A binder at this site on the DUF4314 domain-containing protein from Oscillospiraceae has to cover hydrophobic side chains without stranding the charges among them. Aspartates and an arginine lie close to leucines, valines and aromatic rings, on a surface made of strands and loops. Every structure and outcome described here is a computed prediction, and none has been tested at the bench.

Target sequence: MANLGLIPTRDCVQRICEAFPEGSEVELIWMDDVYHKIPRGTRGKVVRVDAIGTIFVHWENGSGLGVVWNSDIVRNVQTGVVSNTLWDDGNPPKNL

Starting minibinder, 63 residues: LNLNKHYSPKTTIKIITIMKKYILMINFIKRHFGGSPADDDKKLKLVEKLMSQMETEIEKVIN

Computed backbone of the complex, before any changes:
Amino acid sequence: MANLGLIPTRDCVQRICEAFPEGSEVELIWMDDVYHKIPRGTRGKVVRVDAIGTIFVHWENGSGLGVVWNSDIVRNVQTGVVSNTLWDDGNPPKNL
Amino acid sequence: LNLNKHYSPKTTIKIITIMKKYILMINFIKRHFGGSPADDDKKLKLVEKLMSQMETEIEKVIN
């Protein structure tokens, strides 16, 4: 497997951008960061989605940490969309 | 690089150890860098460089 699940397809990044536009309110479901853990349930507002699918958020605790594709999970509070449902894994957009 | 092959438990542990090391570095970069579009190309290239280094280290273990 050449990708090793580390870089999303362009289509996946586009789906994330559409589901998490700038200014969207999100809730942290899971963050796998050993250095600076934001508590589950923390709210924030989306700043941008970058080219490798990272959702940068201004969190209520003041953090600016990104939500890492294929590792961390957020929910759009208004729409209910959970970010991991948009990943490439197992569904038609999977590019392995 | 073919991770579908069956490797010995000792070799498998070595591969997982290498992967964990690089994935930790890559996720740190992903999570902490890229606040502006101007950085996107440099970020992608750095991540791709680390992925290539990981593959090279794994190949040394399986050969």

The binder meets the target with two helices and the loop between them. Target residues are always marked as such, and all others belong to the binder. Each round modifies the current lead, initially the starting design, and is compared with it.

Round 1 tries F28->I + R31->E + L44->V. In helix 1, F28 rests on target Y35, while R31 forms salt bridges with target D33 and D72, hydrogen-bonds to the backbones of target D32 and G66, and lies against target M31, L65 and V68. L44, in helix 2, grazes target I7 and I52. Predicted affinity decreases sharply, and the binder can no longer be placed reliably. A carboxylate facing aspartates is the likeliest cause, though the smaller hydrophobic side chains may contribute.

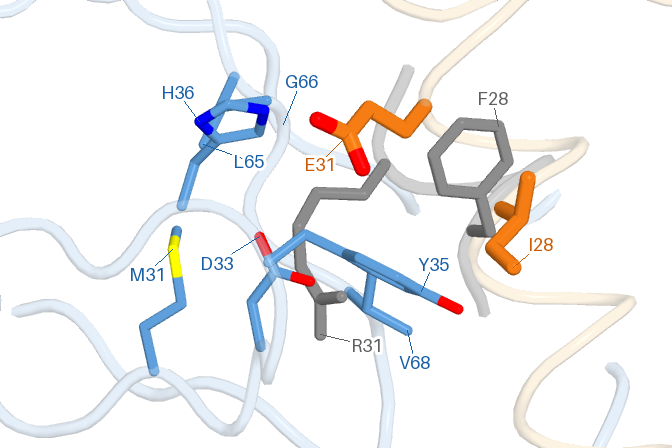
R31->E and F28->I laid onto the earlier pose near target D33, Y35, L65 and V68, with old side chains gray, new ones orange and target residues blue. Each close-up shows one of several predicted models, with close polar atoms joined by dashes; a bond that most other predictions lack is treated as absent in the text.

Round 2 pairs F28->L + D40->P. F28 contacts target Y35, and D40, in helix 2, forms a salt bridge with target R48 beside target D50 and A51. The result is a large decrease in predicted affinity, with no dependable binding geometry. Proline cannot keep the salt bridge and may distort the helix, but its effect cannot be separated from the loss of the aromatic ring.

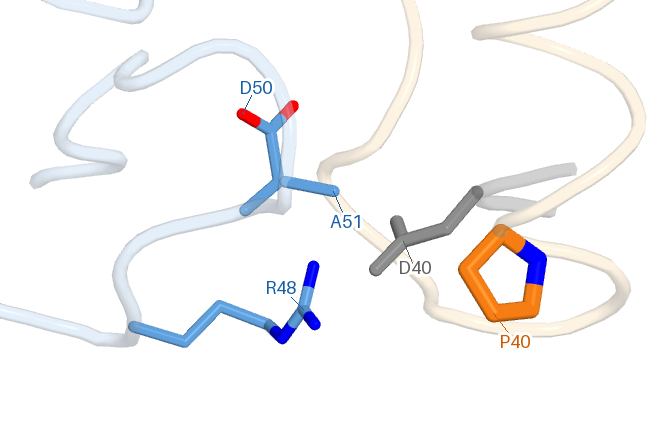
D40->P beside target R48, D50 and A51.

Round 3 makes L24->I + R31->T. L24, in helix 1, brushes target V34 and Y35, and R31 bridges target D33 and D72. Predicted affinity again decreases steeply. The modelled arrangement is uncertain, plausibly because threonine has neither the reach nor the charge to engage those aspartates.

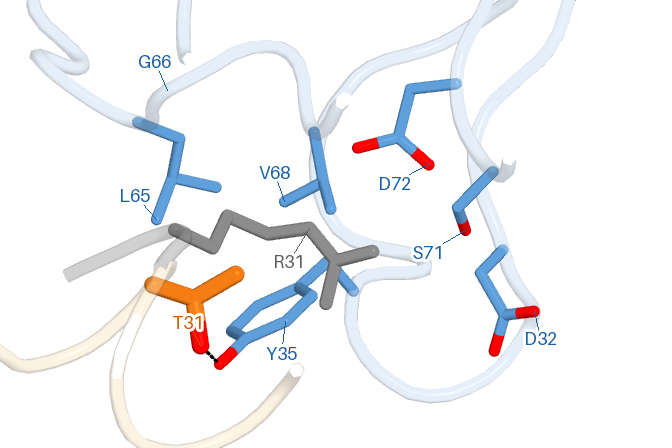
R31->T among target D32, L65, G66, V68 and D72.

Round 4 alters the loop with G35->Y + P37->F. G35 has only glancing contact with target R48 and F56, and P37 leans on target R48. Predicted affinity increases, making this the current lead. Y35 lies against target V47, F56, H58 and G64 and hydrogen-bonds to that histidine. F37 hardly reaches target R48, while D40 gains a hydrogen bond to the backbone of target A51. The tyrosine probably helps by covering strand surface that glycine leaves open, although it is not tested alone.

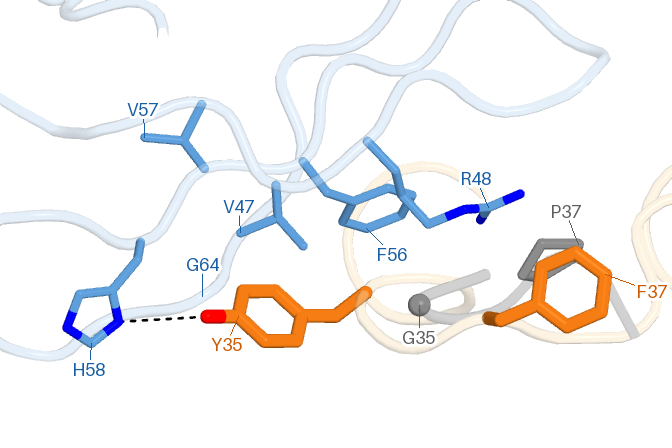
G35->Y and P37->F with target V47, R48, F56, H58 and G64.

Round 5 brings L44->F + E48->K to helix 2. L44 now sits against target I7 and I52, and E48 skims target I7. Predicted affinity decreases. F44 keeps the leucine's partners, K48 settles on target I7, and contacts appear elsewhere with target H36 and R48, but D40 loses its hold on target D50 and A51. The bulkier ring may shift the helix, so added contacts need not mean a better fit.

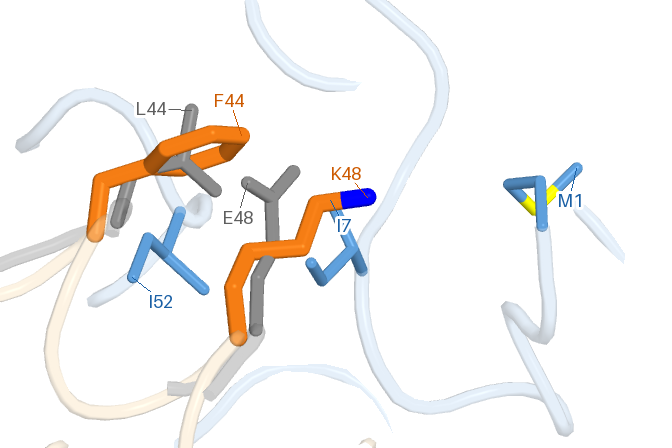
L44->F and E48->K near target M1, I7 and I52.

Round 6 combines L3->K + Y35->P + M51->Q. L3, in a loop near the N-terminus, has no lasting target contact; Y35 covers the patch around target F56; and M51, in helix 2, meets target L6 and I7. There is a large decrease in predicted affinity. K3 finds no partner, P35 retains only target F56, and Q51 only target L6. Lost hydrophobic coverage in both places is a reasonable explanation.

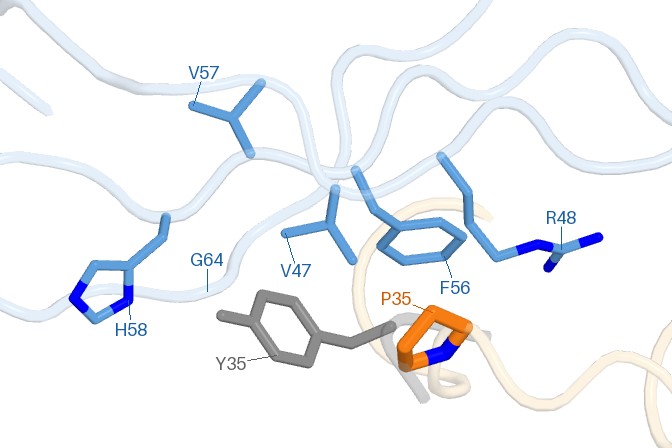
Y35->P facing target V47, F56, H58 and G64.

Round 7 tests F37->P + E55->V. F37 is in marginal contact with target R48, and E55, in helix 2, rests on target M1. Predicted affinity increases, and both replacements are carried forward. The restored proline leans on target R48 again, V55 grazes target L4, and I23 regains target L6. Meanwhile Y35 slips off target H58 and D40 loses its hydrogen bond to target A51. Proline may steady the loop, but these mixed changes do not clearly explain the gain.

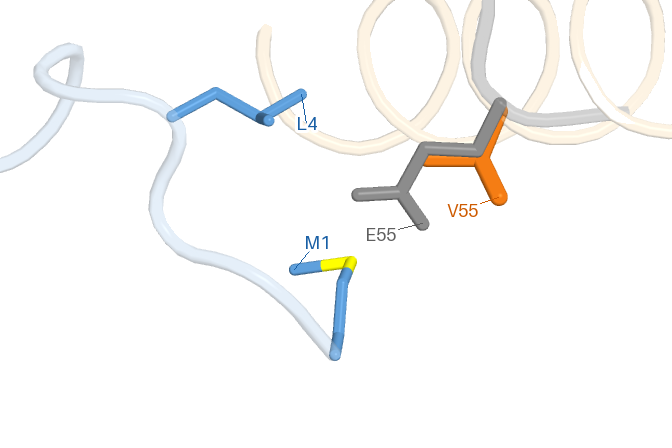
E55->V with target M1 and L4.

Round 8 introduces H32->Q + F33->G + Y35->E. H32, at the end of helix 1, contacts target L65; F33, in the loop, brushes target F56; and Y35 covers target V47, F56 and G64. This variant's predicted affinity decreases. Q32 and E35 make only faint contacts, and R31 no longer nestles against target M31, L65 and G66. New backbone hydrogen bonds from G33 and S36 to target R48 apparently fail to offset the lost packing.

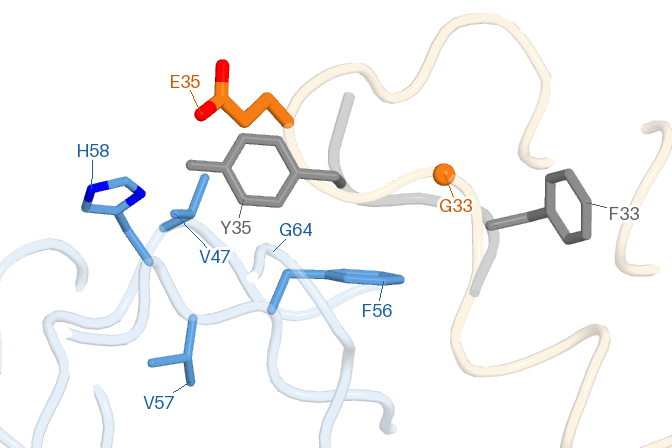
Y35->E and F33->G near target V47, F56, H58 and G64.

Round 9 tries Y35->A + S52->L. Y35 spans target V47, F56 and G64, whereas S52, in helix 2, has no regular partner. A decrease in predicted affinity follows. A35 reaches only target F56, and L52 just brushes target M1. A methyl group is probably too small to stand in for the ring.

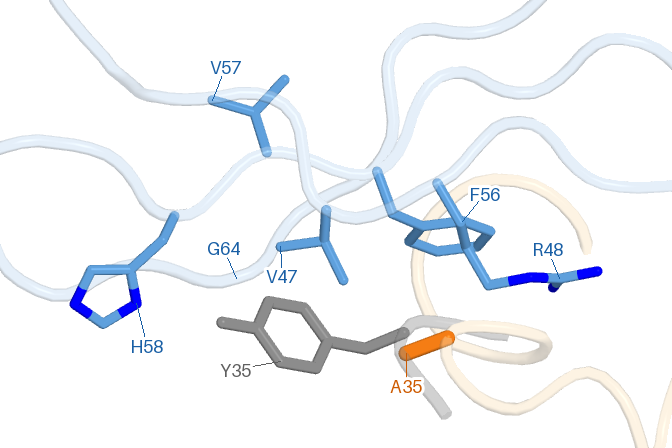
Y35->A opposite target V47, F56, H58 and G64.

Round 10 changes helix 1 with I23->H + H32->F. I23 lies on target L6 and H32 on target L65. Predicted affinity decreases greatly. H23 scarcely meets target L6, and F28 loses target Y35, even though F32 adds target H36 and V47 gains target I7. Histidine may fit poorly beside the target's leucine, or the phenyl ring may displace its neighbours.

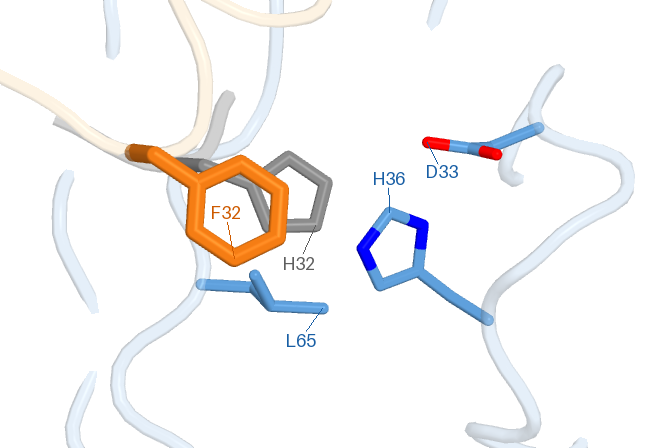
H32->F with target D33, H36 and L65.

Round 11 makes F28->L + R31->Q. F28 touches target Y35, and R31 pairs with target D33 and D72. The decrease in predicted affinity is large, and no trustworthy complex emerges. Glutamine can donate hydrogen bonds but cannot form salt bridges, which may explain the result together with the missing ring at position 28.

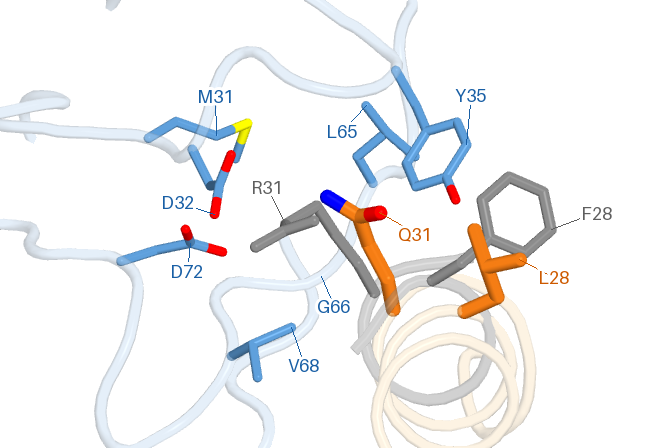
R31->Q and F28->L among target M31, D32, Y35, L65 and D72.

Round 12 pairs F28->I + D40->N. The old residues contact target Y35 and R48 respectively. Predicted affinity decreases markedly. I28 has no persistent contact, and N40 holds target R48 by a hydrogen bond in place of the salt bridge. Either loss could matter, since asparagine keeps aspartate's shape without its charge and isoleucine lacks phenylalanine's flat face.

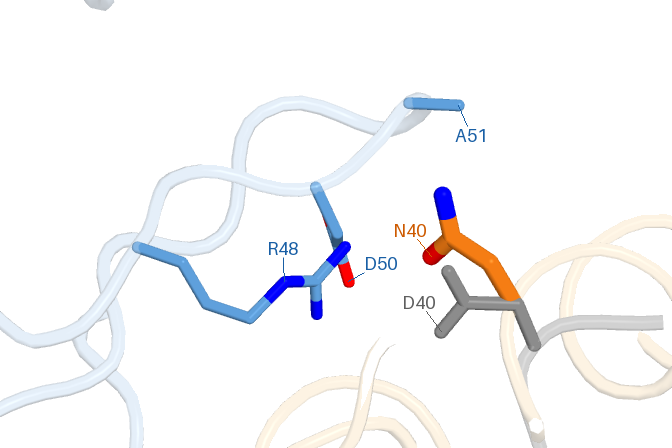
D40->N beside target R48, D50 and A51.

Round 13 tests Y35->F + L44->K. Y35 sits on target V47, F56 and G64, and L44 lightly touches target I52. Predicted affinity decreases by a wide margin. F35 keeps those partners and adds target H58, and K44 lies against target I52, so the contacts offer no clear explanation. A charge beside hydrophobic surface, or the missing hydroxyl, could be responsible.

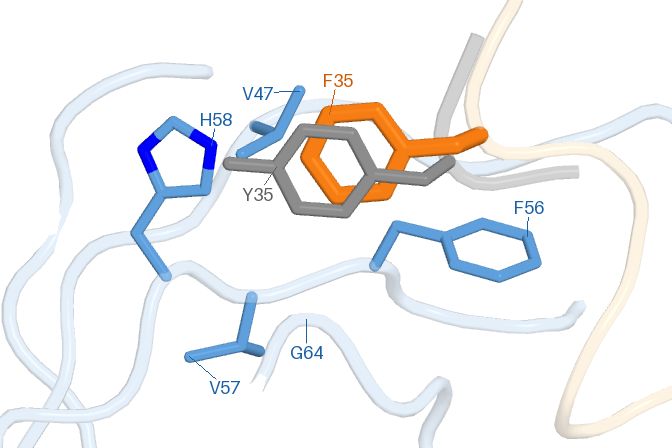
Y35->F with target V47, F56, H58 and G64.

Round 14 combines L24->Q + H32->Q + Y35->E. L24 grazes target V34, H32 meets target L65, and Y35 covers the patch around target F56. A steep decrease in predicted affinity results. Neither glutamine keeps a stable contact, E35 only skims target R48, and R31 loses packing against target M31 and G66. Although D40 regains target A51, these flexible polar side chains seem poorly matched to the nonpolar surface.

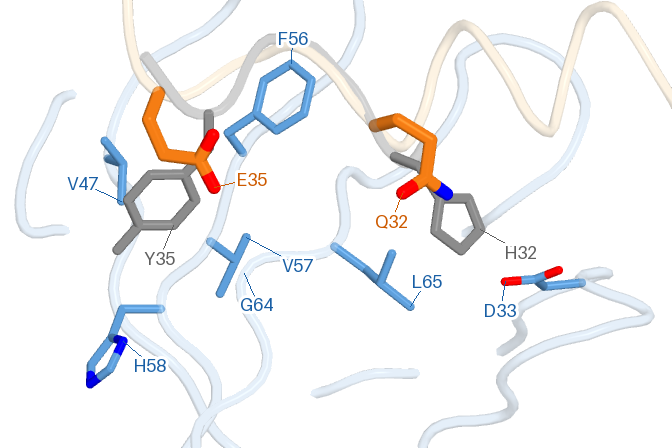
Y35->E and H32->Q near target V47, F56, G64 and L65.

Round 15 makes L24->V + H32->K. L24 is at the edge of target V34, and H32 rests on target L65. Predicted affinity decreases sharply. V24 brushes target Y35 and K32 still meets target L65, so the contacts say little about why. Valine's low helix propensity, or another positive charge next to K30 and R31, might be the cost.

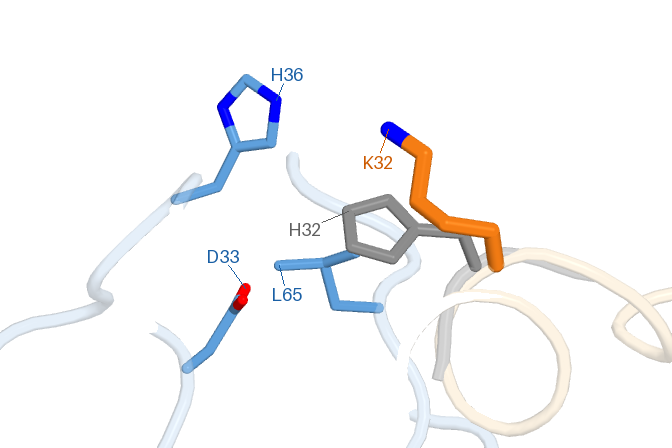
H32->K with target D33, H36 and L65.

Round 16 tries R31->A + Y35->F. R31 holds its network around target D33 and D72, and Y35 contacts target V47, F56 and G64. Predicted affinity shows a large decrease. A31 retains only the backbone hydrogen bond to target G66. F35 loses target G64 but bonds through its backbone to target R48, and K30, L44 and V47 gain contacts. Losing the arginine's network is the likely main cost, though the hydroxyl is also gone.

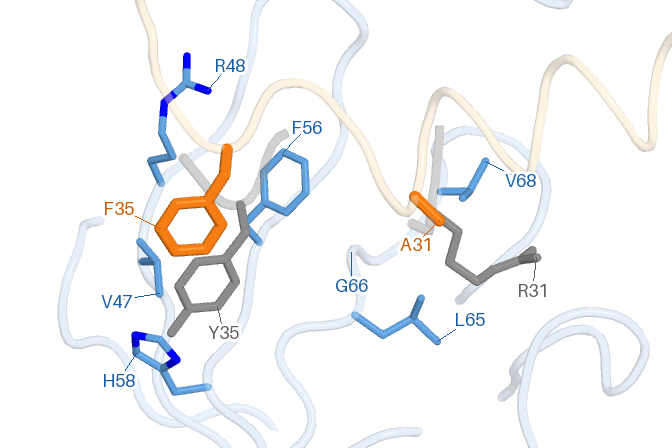
R31->A and Y35->F with target V47, R48, F56, L65 and G66.

Round 17 introduces I23->T + V47->I + M54->A. I23 contacts target L6; in helix 2, V47 grazes target I7 and M54 lies on target L4. Predicted affinity increases, and this becomes the current lead. T23 keeps target L6, I47 lightly touches target I7 and I52, and A54 hardly reaches target L4. M19 and V55 now close on target L4, and N27 on target V68. Smaller side chains at 23 and 54 may let the helices settle, but no single replacement can be credited.

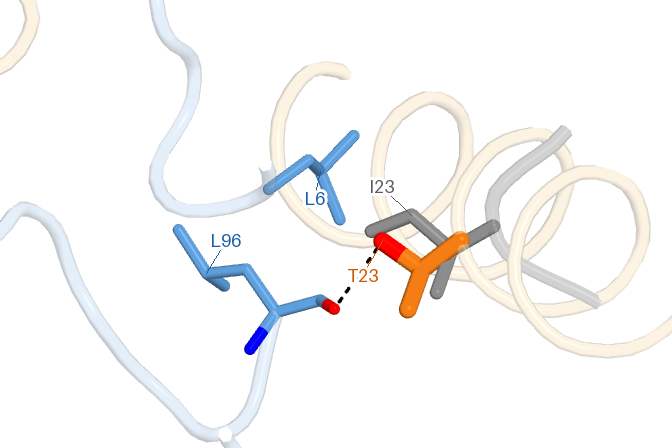
I23->T near target L6 and L96.

Round 18 pairs Y35->V + V55->M. Y35 covers target V47, F56 and G64, and V55 contacts target L4. Predicted affinity decreases strongly. V35 keeps only target F56, N27 leaves target V68, and R31 loses a hydrogen bond to target S71. M55 adds target A2, but D40 approaches the like charge of target D50. Reduced coverage at position 35 is again a plausible cause.

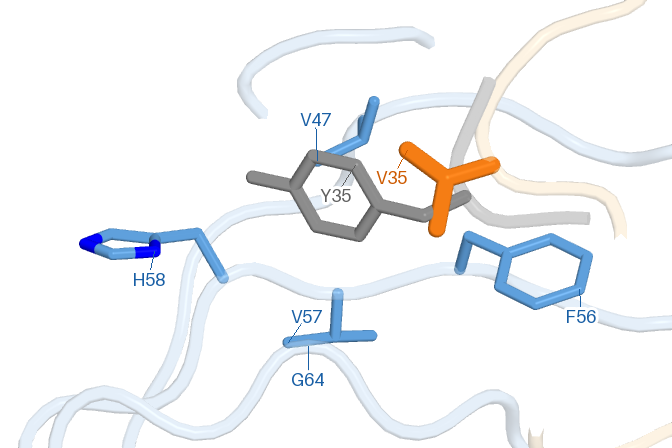
Y35->V facing target V47, F56, H58 and G64.

The best design overall comes from round 17. It carries I23->T + G35->Y + V47->I + M54->A + E55->V, with a large increase in predicted affinity over the start.

Final sequence: LNLNKHYSPKTTIKIITIMKKYTLMINFIKRHFGYSPADDDKKLKLIEKLMSQAVTEIEKVIN

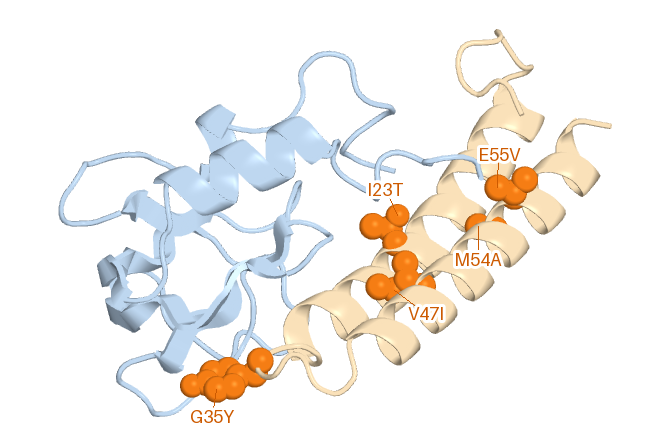
The final complex, with the target pale blue, the binder pale orange and side chains that differ from the start shown as orange spheres.

Against this target, the predictions favor arginine at binder position 31, long enough to lie along target L65 and V68 and charged to pair with target D33 and D72. They favor tyrosine at 35 over target V47, F56 and G64, proline at 37, and complementary charges in D40 and K43 opposite target R48 and D50. K30 bonds to the backbone of target L6, and H32 covers target L65. Nonpolar M19, L44, M51 and V55 meet the target's N-terminal segment and target I52, with room for smaller residues at 23 and 54.

The predictions disfavor shortening R31 or reversing its charge, neutralizing D40, and exchanging Y35 for something small, acidic or even phenylalanine. Variants replacing L24, F28, H32 or L44 also all lose predicted affinity. Because every replacement arrives with others, these preferences are inferred from recurring patterns.